# Editing a minibinder against a DUF493 domain-containing protein

The target was a DUF493 domain-containing protein from Flavobacteriales.

Target sequence: MLGMSQNETEEIKRERLRKQLDETHVWPCDFTFKFIVSSDKEGEATLKEIFSDTARFSTRASRNGRFHAFTITERVNSAEQVFDRYESASKIRGIISM

Starting binder sequence: SLQELQERLKELKIFMLEELKDSYAEFRSGEITRALYQERLSLARKILDAIQKFADENPKVKAKIQPYIDEVYRFMKEHN

The predicted pose of the binder on its target:
Amino acid sequence: MLGMSQNETEEIKRERLRKQLDETHVWPCDFTFKFIVSSDKEGEATLKEIFSDTARFSTRASRNGRFHAFTITERVNSAEQVFDRYESASKIRGIISM
Amino acid sequence: SLQELQERLKELKIFMLEELKDSYAEFRSGEITRALYQERLSLARKILDAIQKFADENPKVKAKIQPYIDEVYRFMKEHN
């Protein structure tokens, strides 16, 4: 049977990352998220709805302004909250999560 | 137009590389953990793989943007 390790689900990869995050962080802590969006206003507004009012937003535009990178620092209580933020952001059309 | 698409993809690749370089610097300075850095590489790689697939299916686009795609893959290998 070929590829048992290649049959790992996204759930297994998520749990592996959860363990790594829990081992390397003391919750709660400030956690920094990175996203790249095409330059339209819906992506930024949606990100602001997803993160708390106290989250810090920083943005940088690409050379010709076609893209914006958002760096968002938020006090996070658990690895699950990190995943929740990335999952919610993933619904934004054309977003790149980093 | 084809030229506009090529320039857009080139700009995206350069920008992704800039963001990955920033992430690497953050990792080296201790601002983020190795686990977070590795996850950012993994996510960026999925996007880069999709862009590579698109380029492979569109030879005129590929000829123009492949050097930029290669540069990002090289960065990821060297800063693993």

All structures and effects on binding described here were computed predictions, not laboratory measurements.

## 1. E19D

The starting binder served as the first template. Its E19, in helix 1, formed salt bridges with target K34 and R60 and lay against I36, A69 and M98. The takeaway for E19D: predicted binding deteriorated sharply. The design could not be placed reliably on the target. Aspartate keeps the charge but is shorter, so reach probably mattered.

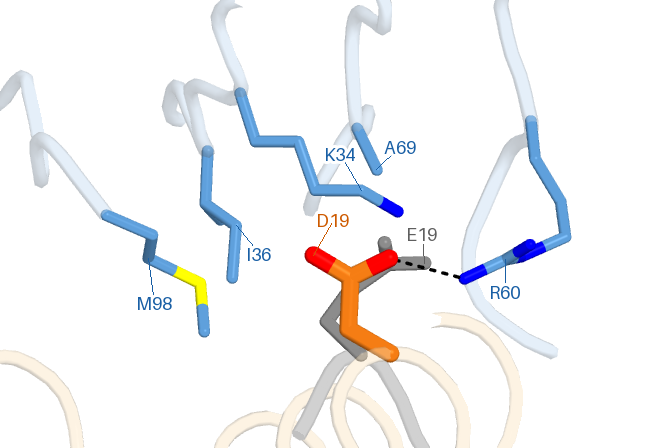
E19D, with the old side chain in gray, the new one in orange, and target K34, I36, R60, A69 and M98 in blue. Throughout, dashed lines are the polar contacts of just the one model drawn; only those that persist from model to model count as bonds in the text.

## 2. R40T

Binder R40, in helix 2, hydrogen-bonded to the backbone of target T32 and M98 and touched K34 despite their like charges. Built from the template, the R40T design was predicted to be the weaker binder. Its placement was uncertain, but threonine was plausibly too short to reach that backbone.

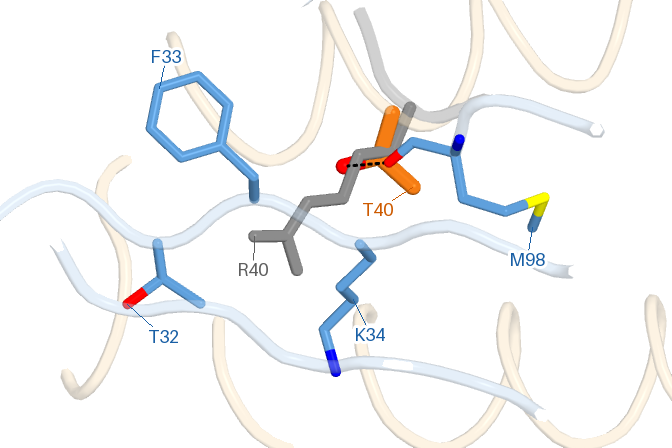
R40T beside target T32, F33, K34 and M98.

## 3. E7M

Binder E7, in helix 1, only grazed target R66. Binding-wise, the E7M design was predicted to be impaired. Methionine also just brushed R66, while binder R8 lost contact with target F67 and binder E11 lost its hydrogen bond to the target N64 side chain. These neighboring losses may explain the decline.

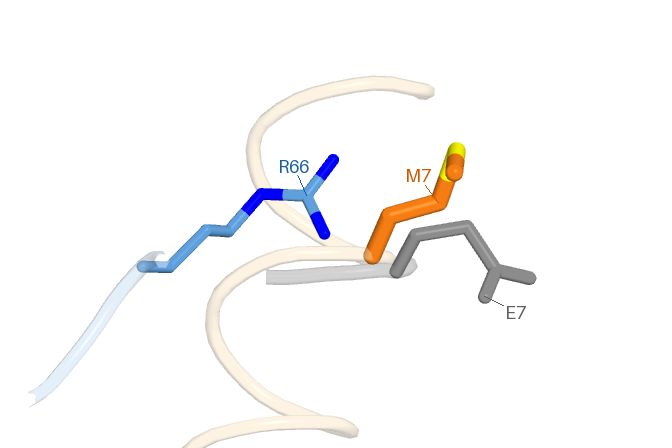
E7M near target R66.

## 4. E11L

Binder E11, in helix 1, hydrogen-bonded to side chains and backbone along the target's S62–R66 loop and formed a salt bridge with R66. For this binder, E11L greatly hindered predicted binding. No dependable pose emerged, likely because leucine's side chain cannot satisfy the loop's polar groups.

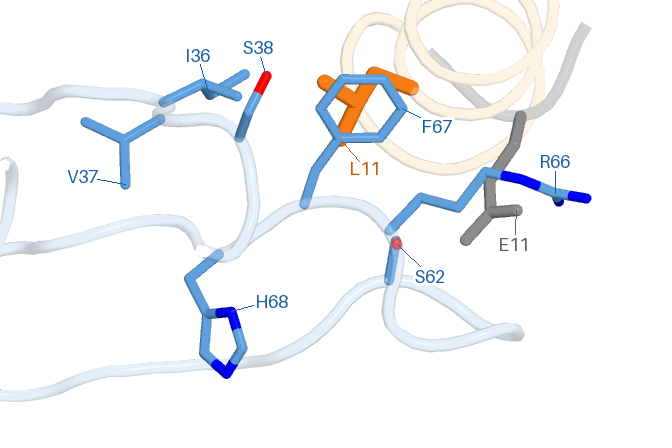
E11L laid onto the template's pose, with target residues including S62, R66 and F67.

## 5. F15N

Binder F15, in helix 1, nestled among target I36, R60–S62 and F67–A69. Introducing F15N brought a steep decline in predicted binding. The binding geometry was left unresolved. This template seemed to rely on the ring's broad packing, which a small polar amide would not supply.

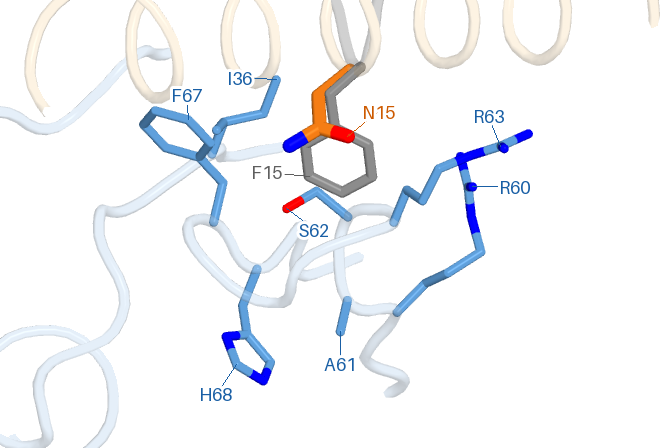
F15N laid onto the template's pose, with target residues including I36, R60 and F67.

## 6. E18W

Binder E18, in helix 1, made a salt bridge with target R60. The verdict on E18W: modelled binding deteriorated severely. The new contacts could not be trusted, but losing the charge pair and accommodating a bulky indole were both plausible costs.

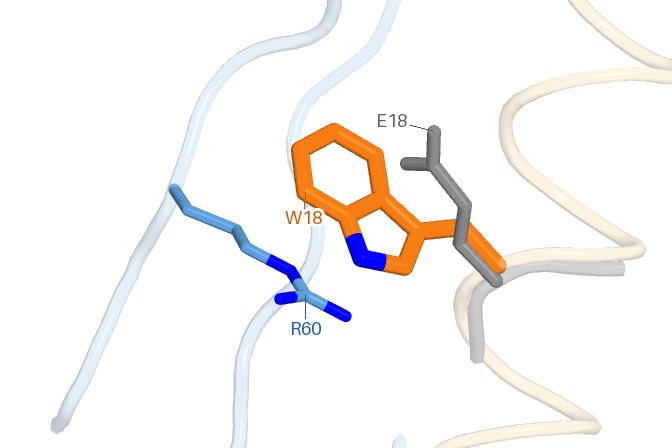
E18W beside target R60.

## 7. F15Y

This edit added a hydroxyl to binder F15, whose ring rested on the target's strands around I36, F67 and A69. Made from the same template, the F15Y design was the weaker binder in the prediction.

Tyrosine kept much of the packing and hydrogen-bonded to the backbone of target R60, A61 and S62. However, binder R8 lost its hydrogen bond to target S38, and binder E11 lost its bond to target G65 and its salt bridge with R66. Making room for the hydroxyl apparently cost more than the new bonds returned.

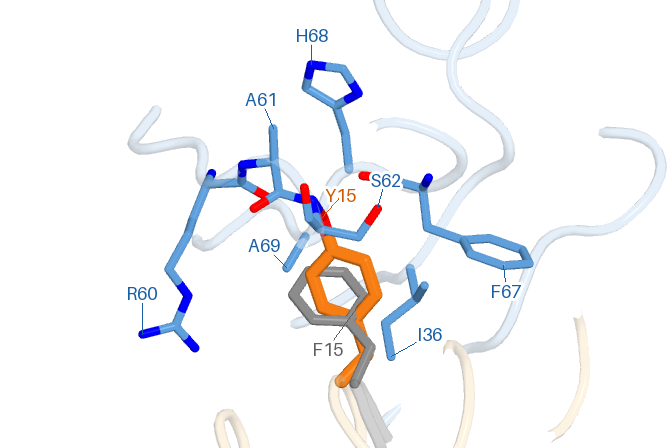
F15Y among target I36, R60–S62 and F67–A69.

## 8. Q3E

Binder Q3, early in helix 1, had no lasting contact with the target. In predicted binding, the Q3E design was essentially unchanged. Glutamate found no steady partner either, so the added charge probably sat too far away to matter. The edit was not kept.

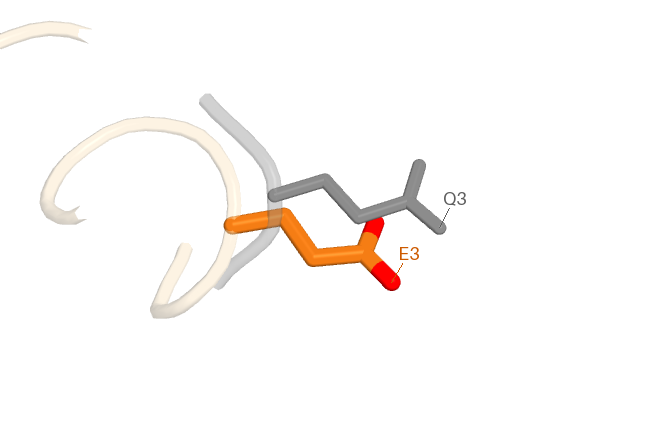
Q3E, with no target residue close enough to draw.

## 9. E11R

This edit reversed the charge of binder E11, the partner of target S62, N64, G65 and R66. For this binder, E11R was computed to hinder binding, and its position on the target was unclear. Target R66 would likely repel it. Arginine can still form hydrogen bonds, perhaps explaining why it cost less than leucine.

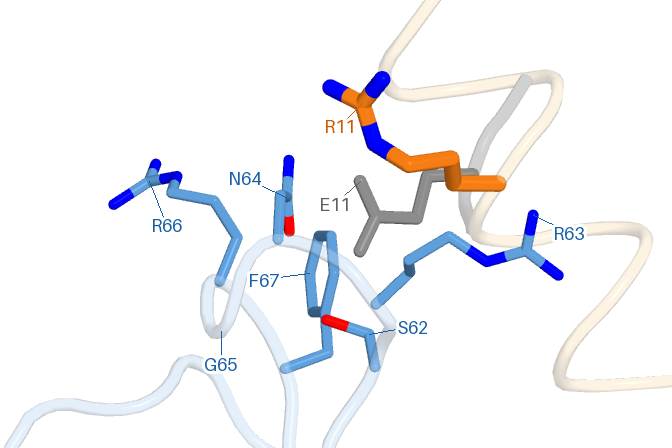
E11R beside the target stretch from S62 to F67.

## 10. L20Y

Binder L20, in helix 1, leaned on target M98. With L20Y came a large drop in predicted binding. No well-defined complex was obtained. The larger, more polar tyrosine may have fitted poorly against the methionine or disturbed the binder's own helix packing.

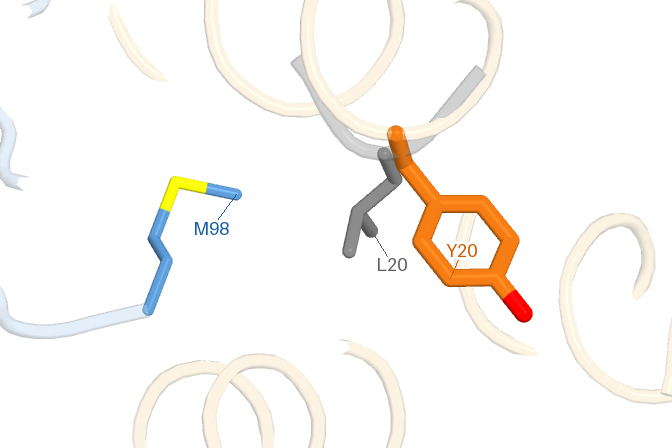
L20Y next to target M98.

## 11. E39L

Binder E39, in helix 2, made only glancing contact with target L17. The takeaway for E39L: predicted binding improved greatly, and this design became the template.

Leucine packed against target L17 and Y86, and binder L43 also reached Y86. Binder E7 gained a salt bridge with target R66, although binder E19 lost touch with target I36 and binder D22 with target R60. A nonpolar side chain probably suited this hydrophobic patch better than a carboxylate, which is costly to remove from water.

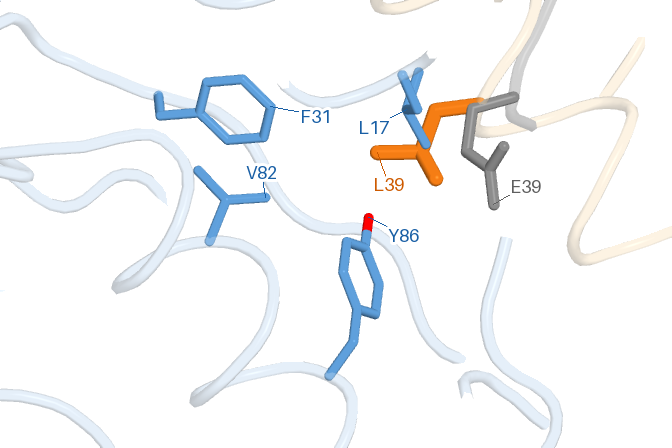
E39L with target L17, F31, V82 and Y86.

## 12. I47G

Binder I47, in helix 2, rested against target I96. The I47G design, built from the E39L template, was predicted to be the stronger binder and replaced it.

Glycine scarcely reached I96, but binder A44 gained a backbone-to-backbone hydrogen bond with target S97. Binder D22 recovered its salt bridge, while binder E7 lost its own. Glycine usually destabilizes helices, yet removing the branched side chain may have let the backbones approach.

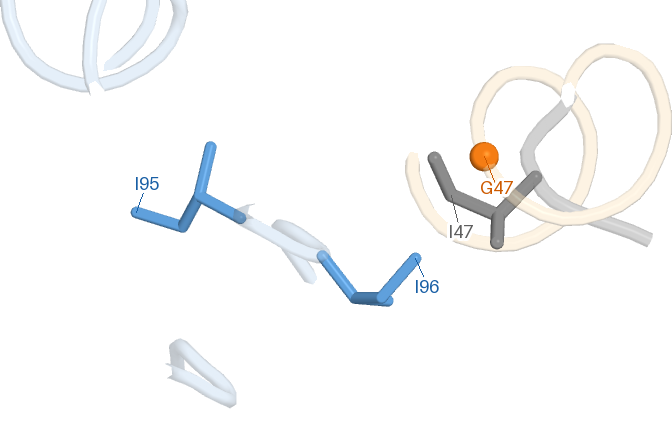
I47G near target I95 and I96.

## 13. K46R

Binder K46, in helix 2, formed a salt bridge with target E10. Binding-wise, the K46R design was predicted to be about the same, and the template stayed. Arginine made the same bridge, suggesting that either positive group served.

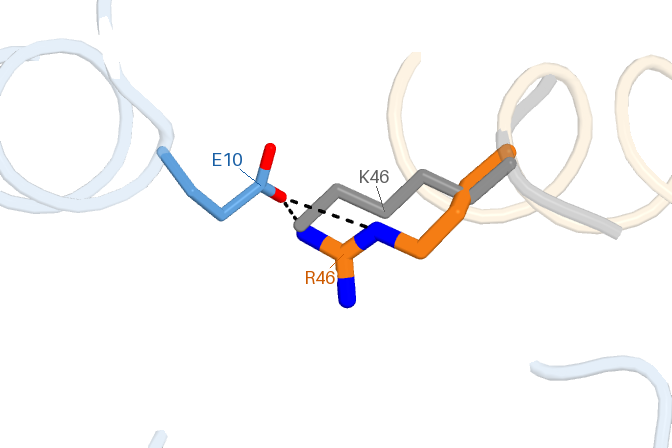
K46R beside target E10.

## 14. L36H

Binder L36, in helix 2, sat against target F31. For this binder, L36H helped predicted binding, and it joined E39L and I47G in the template.

Histidine kept the F31 contact and added a hydrogen bond to the target T32 backbone. Binder E7 and E26 gained salt bridges with target R66 and K34, respectively, and binder T33 met target H25. Meanwhile, binder A35 parted from target T24 and binder K46 from target E10. A ring that can both pack and hydrogen-bond likely suited this strand.

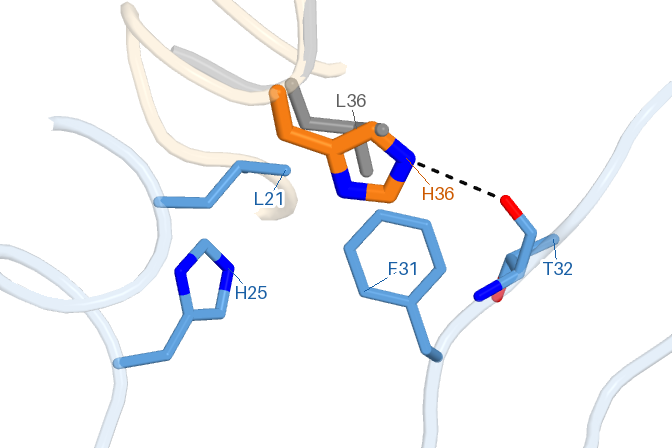
L36H with target L21, H25, F31 and T32.

## 15. F15D

In the updated template, binder F15 still covered the target surface around I36, F67 and A69. Introducing F15D produced no clear shift in predicted binding, and the edit was not kept.

Aspartate touched only target S62, and binder E18 lost its salt bridge with target R60. These contacts did not explain the tolerance. Possibly the revised helix 2 had reduced the dependence on F15 seen with asparagine and tyrosine.

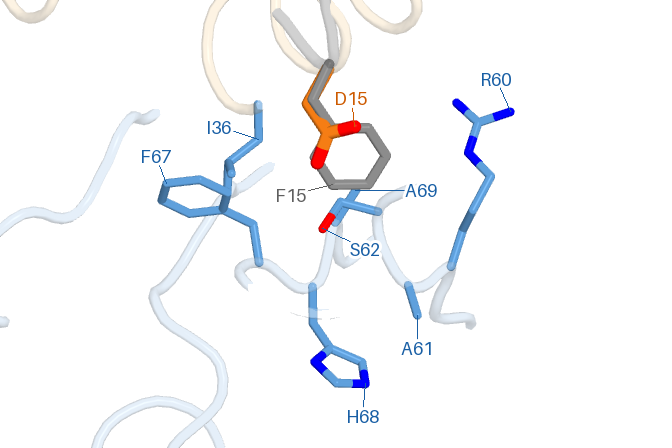
F15D among target I36, R60–S62 and F67–A69.

## 16. A25S

Binder A25, in helix 1, made no consistent target contact. The upshot for A25S: predicted binding held steady, leaving the template in place. Serine likewise engaged nothing consistently, which probably explained the neutral result.

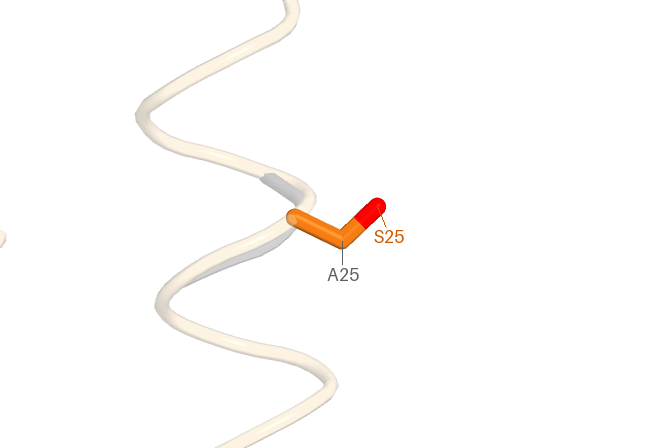
A25S, with no target residue near enough to show.

## 17. S42F

Binder S42, in helix 2, lightly brushed target K13 and L17. Built from the template, the S42F design was predicted to be neither appreciably stronger nor weaker, and was not carried forward.

Phenylalanine packed against target E10, K13, R14 and L17, and binder H36, L39 and K46 gained packing too. However, binder E7 lost its bridge to target R66, and binder A44 its contact with target M98. The gains and losses may have cancelled.

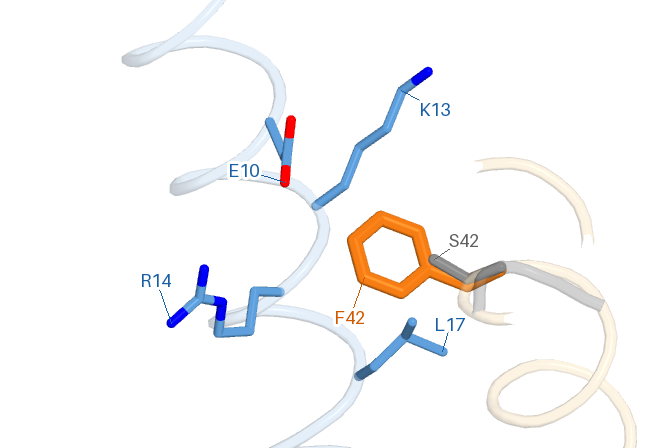
S42F beside target E10, K13, R14 and L17.

## What the predictions favored

The best design carried E39L, I47G and L36H. It had a confidently modelled interface and was predicted to bind far better than the start.

Final binder sequence: SLQELQERLKELKIFMLEELKDSYAEFRSGEITRAHYQLRLSLARKGLDAIQKFADENPKVKAKIQPYIDEVYRFMKEHN

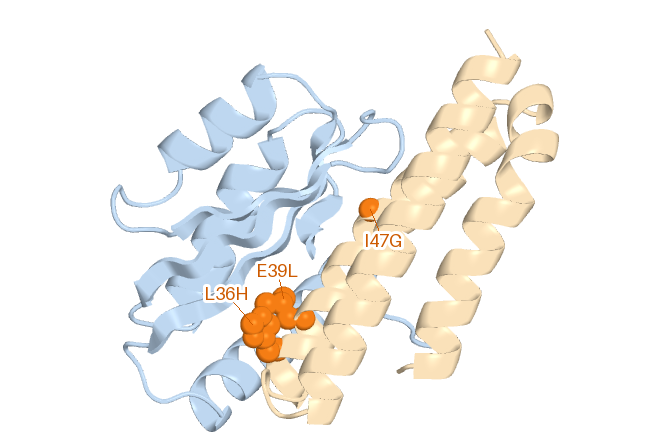
The whole final complex, with the target in pale blue, the binder in pale orange and side chains that differ from the start as orange spheres.

On binder helix 1, the predictions favored glutamates facing the target's basic residues: E11 at the S62–R66 loop, E18 at R60, and E19 at K34 and R60. They also favored leucine at binder position 20, against target M98. Phenylalanine was the safest choice at position 15, although its importance appeared to depend on the template.

On binder helix 2, they favored a hydrogen-bonding ring at position 36 beside target F31 and T32, a hydrophobic side chain at 39 against target Y86, a long arginine at 40 reaching the target backbone, and minimal bulk at 47 near target I96.

The predictions argued against shortening, neutralizing or reversing the interface glutamates, shortening R40, or placing large aromatics at binder positions 18 and 20. Edits away from the interface offered little, and added contacts did not guarantee better predicted binding.